Side-chain swaps in a minibinder for a cyclophilin-like domain

The target is a cyclophilin TM1367-like domain-containing protein from Nitrososphaerota.

Target sequence: MSSVKKQVKIAVENLQEVKAELVRFYAPITVDEIIRKLPLEGFLASWENAIYITVDVERGAEKPVTKLRKGDIFYWPPGRVVGVALEEHSARTQTVKVGRCIDDVEPLKGARNGSRMRISPL

Starting binder: QKNFEDMSFKELFEVYIAAFKAFIQEEPDEEISKAFEKLQKALQKVVKENISSSSIEEFKKALKKYLALQ

Folding the sequences together gives this model.
């Protein structure tokens, strides 16, 4: 039986690492596909209240949410992105919650557009 | 105004961010969505090839095609 949670770390260039977990219960099919694609790596975009990277994951909006809390990890199908919410905000339509940060995400607020970001197993 | 063909990857990525923001604010048709998908795949190749010259050129071409649909 697969574990409910997958422990990961979020690393952005020149910033402190953040421990997090992917949580299958939030969106089992989507989270399993993300886990199979670990490590995720990309050049991040910092926009509004989140940071994002493009991912090679093609899924629909499984159990979409309307709100993201600070530290939530999400997948947004229209943009093919995985992101980290840096503040609580209303979610875009079709937003899928896939995990949460365990550590404080304040270090990630220093991220600049084009920095490398990696999400990898602990 | 800087020529698109002379842009560094970082400058191209800023153009990409602007395109991404526009994409999420509209209800794109199938043609635009498919072009955006190709653009995302080209960006993934830049990541996988650690910003190789050929992957940058491929990304630039995909970005140019996407912008032409606007």
């Amino acid at each position: 039986m697969s574990s409910v949670k997958k422990q990961v770390k979020i690393a952005v260039e020149n910033l402190q690492e953040v421990k997090a977990e992917l949580v299958r219960f939030y969106a089992p099919i989507t989270v399993d596909e993300i886990i199979r694609k670990l490590p995720l790596e990309g050049f991040l975009a910092s926009w509004e209240n989140a940071i994002y990277i493009t991912v090679d994951v093609e899924r629909g909006a499984e159990k979409p949410v309307t709100k993201l809390r600070k530290g939530d990890i999400f997948y947004w199908p229209p943009g093919r992105v995985v992101g980290v919410a840096l503040e609580e905000h209303s979610a875009r339509t079709q937003t899928v919650k896939v995990g949460r940060c365990i550590d404080d995400v304040e270090p990630l607020k220093g991220a600049r557009n084009g920095s490398r970001m990696r999400i990898s197993p602990l | 105004q800087k020529n698109f063909e002379d842009m560094s990857f970082k400058e191209l990525f800023e153009v990409y961010i602007a395109a991404f923001k526009a994409f999420i604010q509209e209800e794109p048709d199938e043609e635009i969505s498919k072009a955006f998908e190709k653009l995302q795949k080209a960006l993934q190749k830049v990541v996988k090839e650690n910003i190789s010259s050929s992957s940058i050129e491929e990304f630039k071409k995909a970005l140019k095609k996407y912008l032409a649909l606007q």

All structures and binding outcomes here are computed predictions, untested by experiment.

Step 1. Problem: Is the interaction with the target likely to be reinforced by p.Phe13Tyr/p.Phe20Leu in the binder's first helix? Solution: No, it is likely undermined. Tyr13 keeps the old contacts with the target's Phe43, Leu44 and Gly114 and adds backbone hydrogen bonds to the first two. Leu20, however, gives up the phenyl ring's contact with target Val81 and only grazes Gly79. Lost packing may outweigh the new bonds, though the swaps cannot be judged separately. The starting design remains the parent, the best design so far.

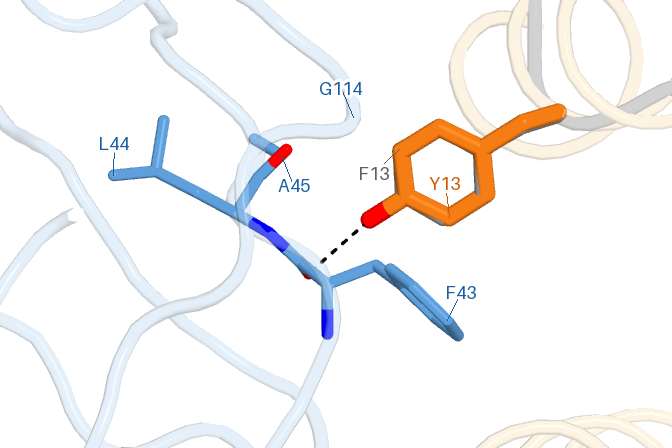
The p.Phe13Tyr swap by target Phe43, Leu44 and Gly114, with the old side chain gray, the new one orange and target residues blue. In every panel, a dashed line is a polar contact in that particular model; the text follows the consensus of the predictions, so the two can differ.

Step 2. Problem: What does p.Phe36Asp/p.Gln40Asn, in the second helix, do to the strength of the complex? Solution: It is predicted to weaken it. Gln40 hydrogen-bonds to the target's Thr54 and Gly79 backbone, whereas the shorter Asn40 bonds to the Val55 backbone instead. Asp36 puts a charge near target Pro78, where the ring made only light contact, and binder Glu37 loses its salt bridge to Arg80. Either swap could be responsible, and neither is kept.

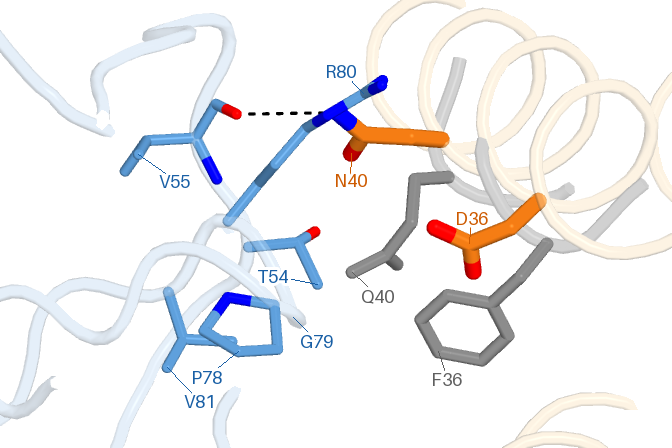
The p.Phe36Asp/p.Gln40Asn swaps with target Thr54, Val55, Pro78, Gly79 and Arg80.

Step 3. Problem: Evaluate p.Glu37Leu in the second helix: better binder, worse binder, or equivalent? Solution: A better binder, by prediction. Glu37 forms a salt bridge with the target's Arg80 but also lies near the like-charged Glu58. Leucine rests against Gly79 and Arg80, and binder Phe36 settles onto Gly79 too. Removing the repulsion and adding nonpolar contact plausibly repays the lost salt bridge. This design becomes the parent.

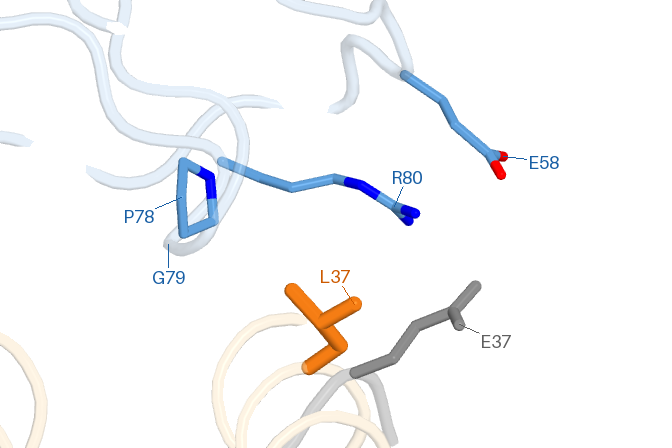
The p.Glu37Leu swap with target Glu58, Gly79 and Arg80.

Step 4. Problem: How does p.Phe13Val/p.Phe20Leu alter the way the binder recognises the target? Solution: Predicted recognition worsens greatly. Val13 only skims the target's Phe43 and Gly114, which the ring covers, while Leu20 retains Tyr52 but loses Ala45. Shrinking two aromatic residues on one helix probably leaves the interface underfilled, although each one's share is unknown. The parent stays.

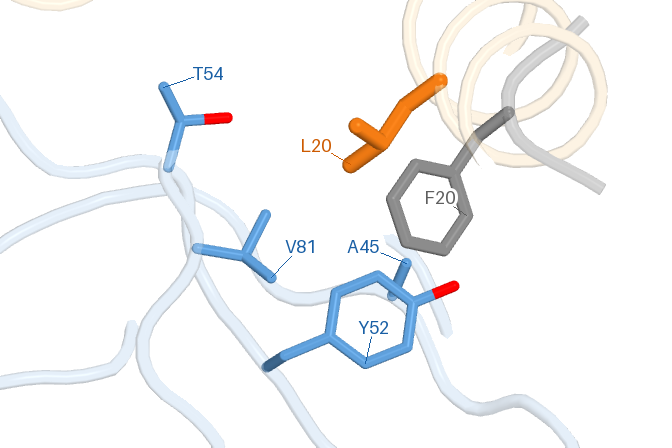
The p.Phe20Leu swap with target Ala45, Tyr52 and Val81.

Step 5. Problem: Is the interaction likely to be reinforced by p.Phe20Tyr alone? Solution: No, it is likely undermined. The ring trades the target's Ala45 for Trp47, Gly79 and Val81, keeping Tyr52. Meanwhile binder Phe23 leaves Trp76 and Pro78, and the backbone of binder Ile24 loses its hydrogen bond to Arg92. The added hydroxyl may fit this largely nonpolar site poorly and displace its neighbours. Phe20 is retained.

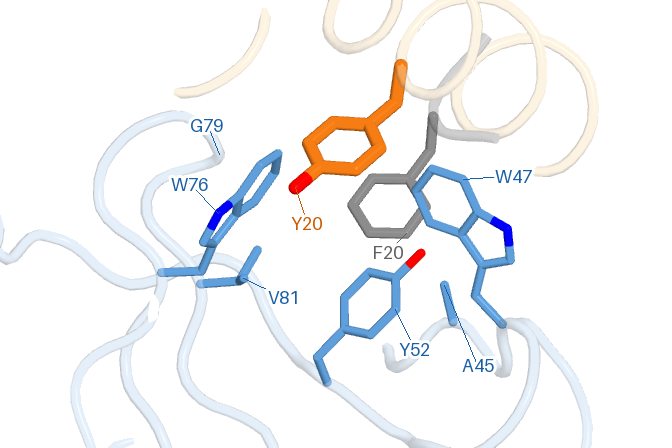
The p.Phe20Tyr swap among target Ala45, Trp47, Tyr52, Gly79 and Val81.

Step 6. Problem: What does p.Ile51Met, in the loop after the second helix, do to the strength of the complex? Solution: Nothing notable is predicted. Both side chains lean on the target's Phe43, suggesting that either nonpolar shape can cover this ring. The parent keeps Ile51.

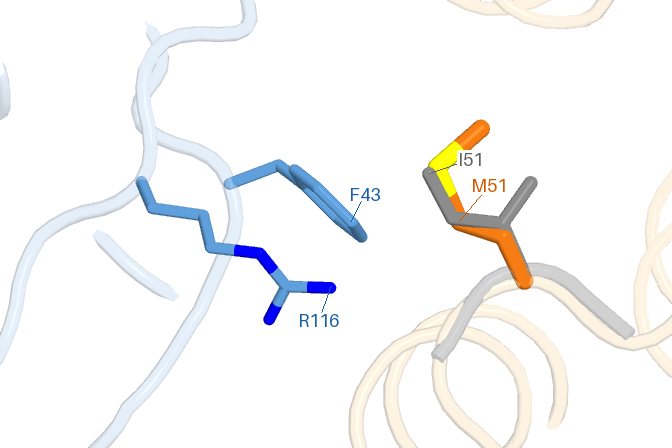
The p.Ile51Met swap with target Phe43 and Arg116.

Step 7. Problem: Evaluate p.Gln44Phe in the second helix: better, worse, or equivalent? Solution: It is modelled as a worse binder. Gln44 lies against the target's Thr54 and Val55, but the ring meets Glu41, Gly42 and Phe43, and the whole binder shifts. Its Phe9, Ile17 and Lys21 lose Phe43, Ala45 and Trp47 respectively. A rigid ring seems hard to accommodate in the original arrangement, and the swap is dropped.

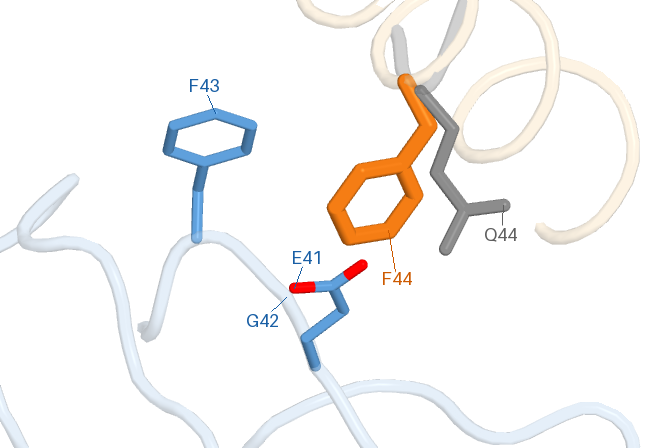
The p.Gln44Phe swap with target Glu41, Gly42 and Phe43, the old binder laid onto the new pose.

Step 8. Problem: How does p.Ile24Met, in the first helix, alter recognition of the target? Solution: Recognition is predicted to improve. Methionine keeps isoleucine's contacts with the target's Trp47, Trp76 and Arg92 and also reaches Tyr52, although the backbone hydrogen bond to Arg92 disappears. Its longer, flexible, sulfur-containing chain probably fits better among the aromatic rings. Met24 joins Leu37 in the new parent.

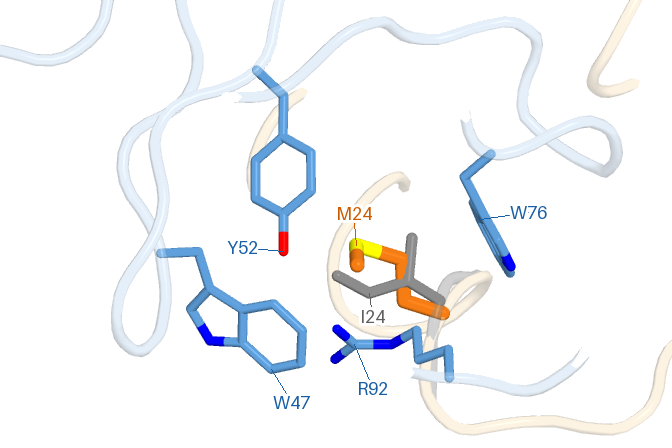
The p.Ile24Met swap among target Trp47, Tyr52, Trp76 and Arg92.

Step 9. Problem: Is the interaction likely to be reinforced by p.Phe9Ile/p.Lys41His, one swap in each helix? Solution: No, it is likely undermined. Phe9 rests on the target's Phe43 and Lys41 just brushes Glu58, while neither replacement holds a lasting contact. The lost ring pairing looks the likelier cause, but this step cannot separate the two. The parent is unchanged.

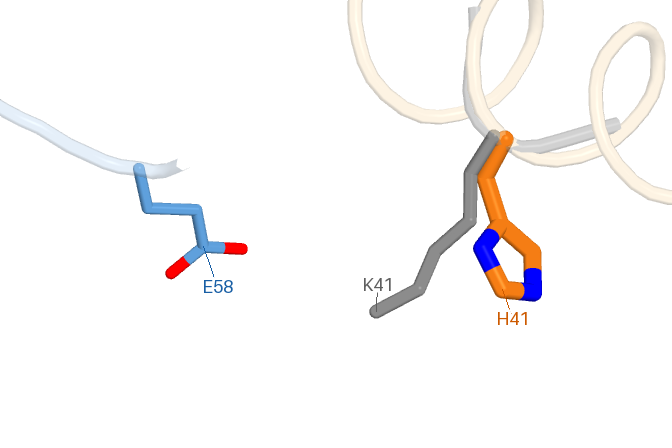
The p.Lys41His swap with target Glu58.

Step 10. Problem: What does p.Phe9Glu do to the strength of the complex? Solution: It weakens it in the model. Glutamate, like isoleucine before it, fails to engage the target's Phe43. Farther off, binder Gln40 loses its hydrogen bond to Thr54 and binder Lys48 its salt bridge to Asp56. Both replacements at position 9 are consistent with a need for an aromatic ring, so Phe9 stays.

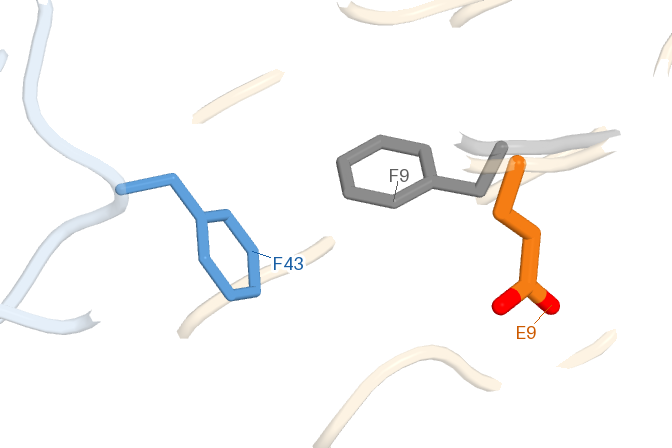
The p.Phe9Glu swap with target Phe43.

Step 11. Problem: Evaluate p.Phe20Ile: better, worse, or equivalent? Solution: A far worse binder is predicted. Phe20 spans the target's Ala45, Tyr52 and Val81, whereas isoleucine manages only a glancing contact with Val81. With leucine and tyrosine also appearing in poorer designs, the site seems to want a full ring without a polar tip. The swap is discarded.

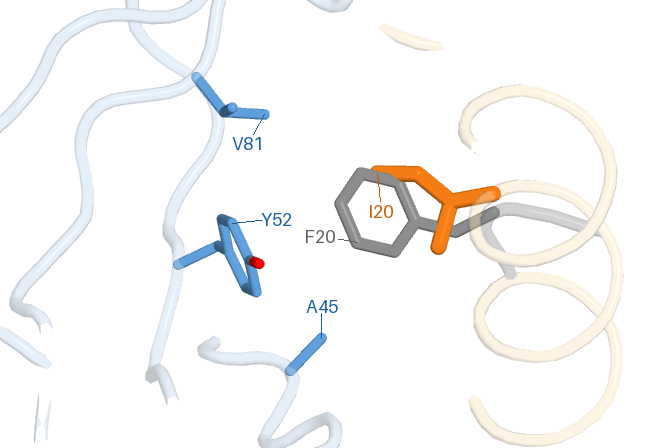
The p.Phe20Ile swap with target Ala45, Tyr52 and Val81.

Step 12. Problem: How does p.Phe23Ser, in the first helix, alter recognition? Solution: Modelled recognition worsens sharply. Phe23 nestles against the target's Trp76 and Pro78, both good partners for an aromatic ring. Small, polar serine scarcely reaches Trp76 and presumably leaves this patch uncovered. Phe23 remains.

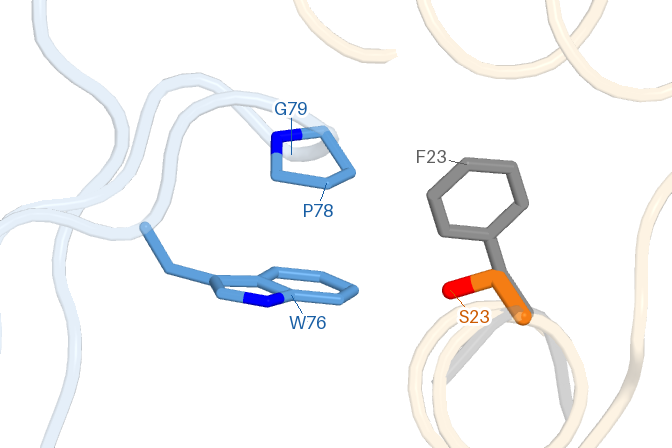
The p.Phe23Ser swap with target Trp76, Pro78 and Gly79.

Step 13. Problem: Is the interaction likely to be reinforced by p.Phe36Ile? Solution: No, it is likely undermined. In this parent, Phe36 lies on the target's Gly79, while isoleucine only grazes Pro78, and binder Phe20 slips off Ala45. Glycine leaves its backbone exposed, and a flat ring may cover that better than a short branched chain. The parent stands.

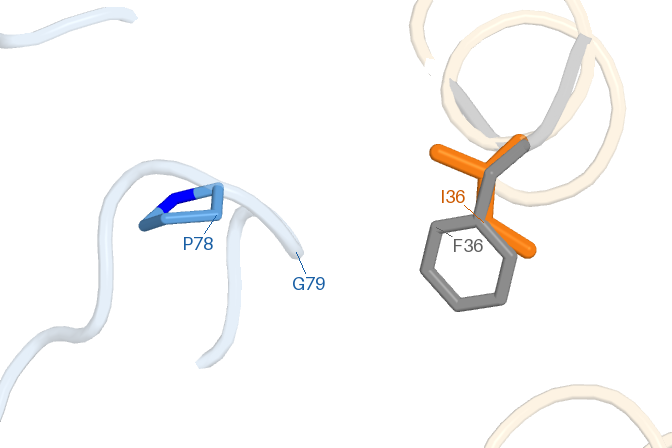
The p.Phe36Ile swap with target Pro78 and Gly79.

Step 14. Problem: What does p.Gln40Met do to the strength of the complex? Solution: It is predicted to weaken it greatly. Methionine touches the target's Thr54, Gly79 and Arg80 but cannot reproduce glutamine's hydrogen bonds to Thr54 and the Gly79 backbone. Together with the asparagine of step 2, this suggests that the position needs both an amide and enough reach. Gln40 is kept.

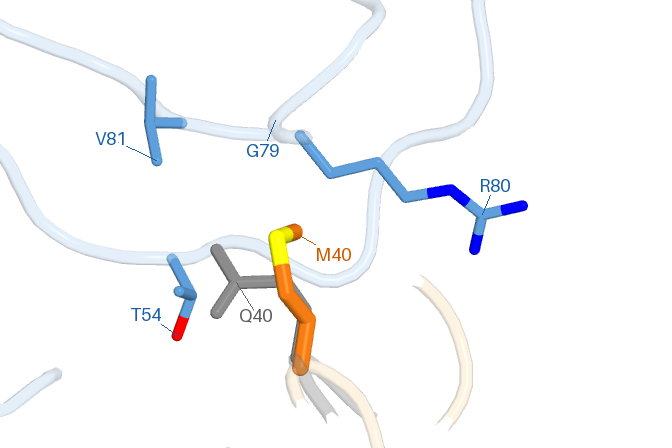
The p.Gln40Met swap with target Thr54, Gly79 and Arg80.

Step 15. Problem: Evaluate p.Lys48Asp in the second helix: better, worse, or equivalent? Solution: About equivalent, by prediction. The salt bridge to the target's Asp56 disappears, and Asp48 finds no stable partner. Binder Gln44 takes over hydrogen bonding to Thr54 from Gln40 and also bonds to the Glu41 backbone. Either the salt bridge contributes little or this rearrangement compensates. The parent keeps Lys48.

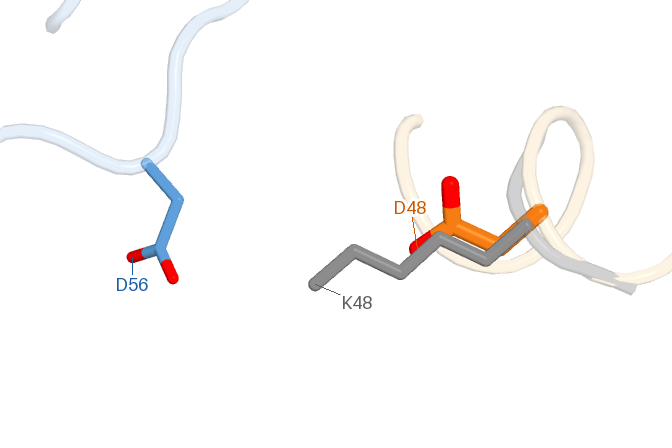
The p.Lys48Asp swap with target Asp56.

Step 16. Problem: How does p.Gln44Leu/p.Val47Phe, in the second helix, alter recognition? Solution: Predicted recognition improves. The binder's Leu44 gives up a hydrogen bond to the target's Thr54 backbone but stays against Thr54 and Val55 and adds Asp56. Its Phe47 keeps valine's contacts with Glu41, Gly42 and Phe43 and extends to Arg116. Broader packing probably outweighs the lost bond and the loss of binder Lys48's salt bridge, though neither swap can be credited alone. Both enter the parent.

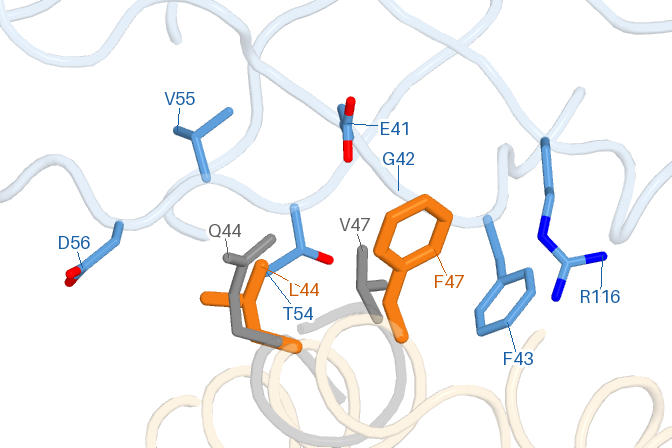
The p.Gln44Leu/p.Val47Phe swaps with target Glu41, Gly42, Phe43, Thr54, Val55, Asp56 and Arg116.

Step 17. Problem: Is the interaction likely to be reinforced by p.Ile17Glu/p.Leu44Met, one swap in each helix? Solution: No, it is likely to be severely undermined. Met44 touches the same target residues as leucine: Thr54, Val55 and Asp56. Glu17 gains a hydrogen bond to the target's Asn113 but loses isoleucine's contact with Ala45, and binder Phe20 leaves Val81. A charge in place of nonpolar packing is the more obvious suspect, though it is not tested alone. Neither swap is kept.

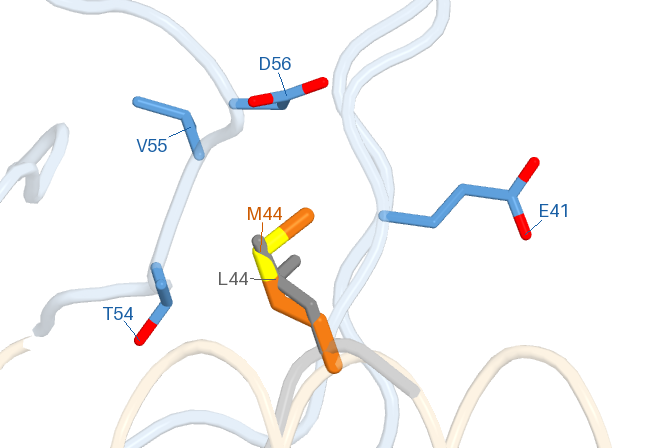
The p.Leu44Met swap with target Thr54, Val55 and Asp56.

The best design overall comes from step 16 and carries p.Ile24Met/p.Glu37Leu/p.Gln44Leu/p.Val47Phe. It is predicted to bind far better than the starting design, with a confidently modelled interface.

Final binder: QKNFEDMSFKELFEVYIAAFKAFMQEEPDEEISKAFLKLQKALLKVFKENISSSSIEEFKKALKKYLALQ

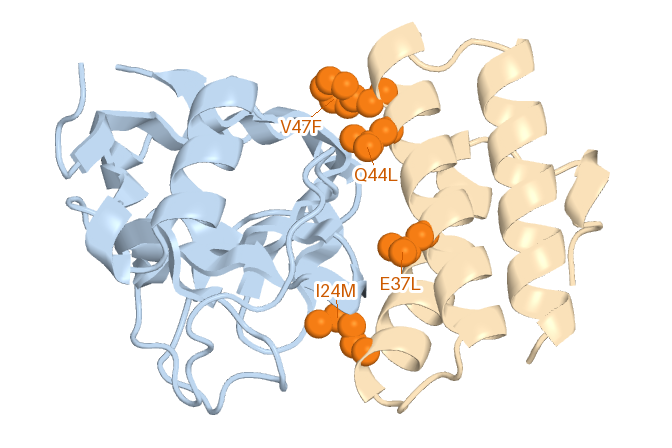
The final complex, with the target pale blue, the binder pale orange and side chains that differ from the start as orange spheres.

For this target, the predictions favor broad nonpolar coverage. On the binder's first helix, they favor phenylalanine at position 20 against the target's Ala45, Tyr52 and Val81, at 23 against Trp76 and Pro78, and at 9 against Phe43. Flexible Met24 suits the aromatic cluster of Trp47, Tyr52 and Trp76. Binder Phe13 and Ile17 also look worth keeping, although they are only ever changed in pairs with other residues.

On the second helix, the predictions favor Phe36 over the target's Gly79, uncharged Leu37 against Gly79 and Arg80, and the pairing of Leu44 and Phe47, which spans the target from Val55 to Arg116. The key polar residue is binder Gln40, whose amide reaches both Thr54 and the Gly79 backbone. Binder positions 48 and 51 each tolerate the one swap tried.

The predictions argue against shrinking the interface rings, adding a hydroxyl at binder position 20, placing an acid at 9 or 37, making 40 nonpolar, or putting a ring at 44. An extra hydrogen bond or salt bridge does not, in these models, reliably make up for lost packing.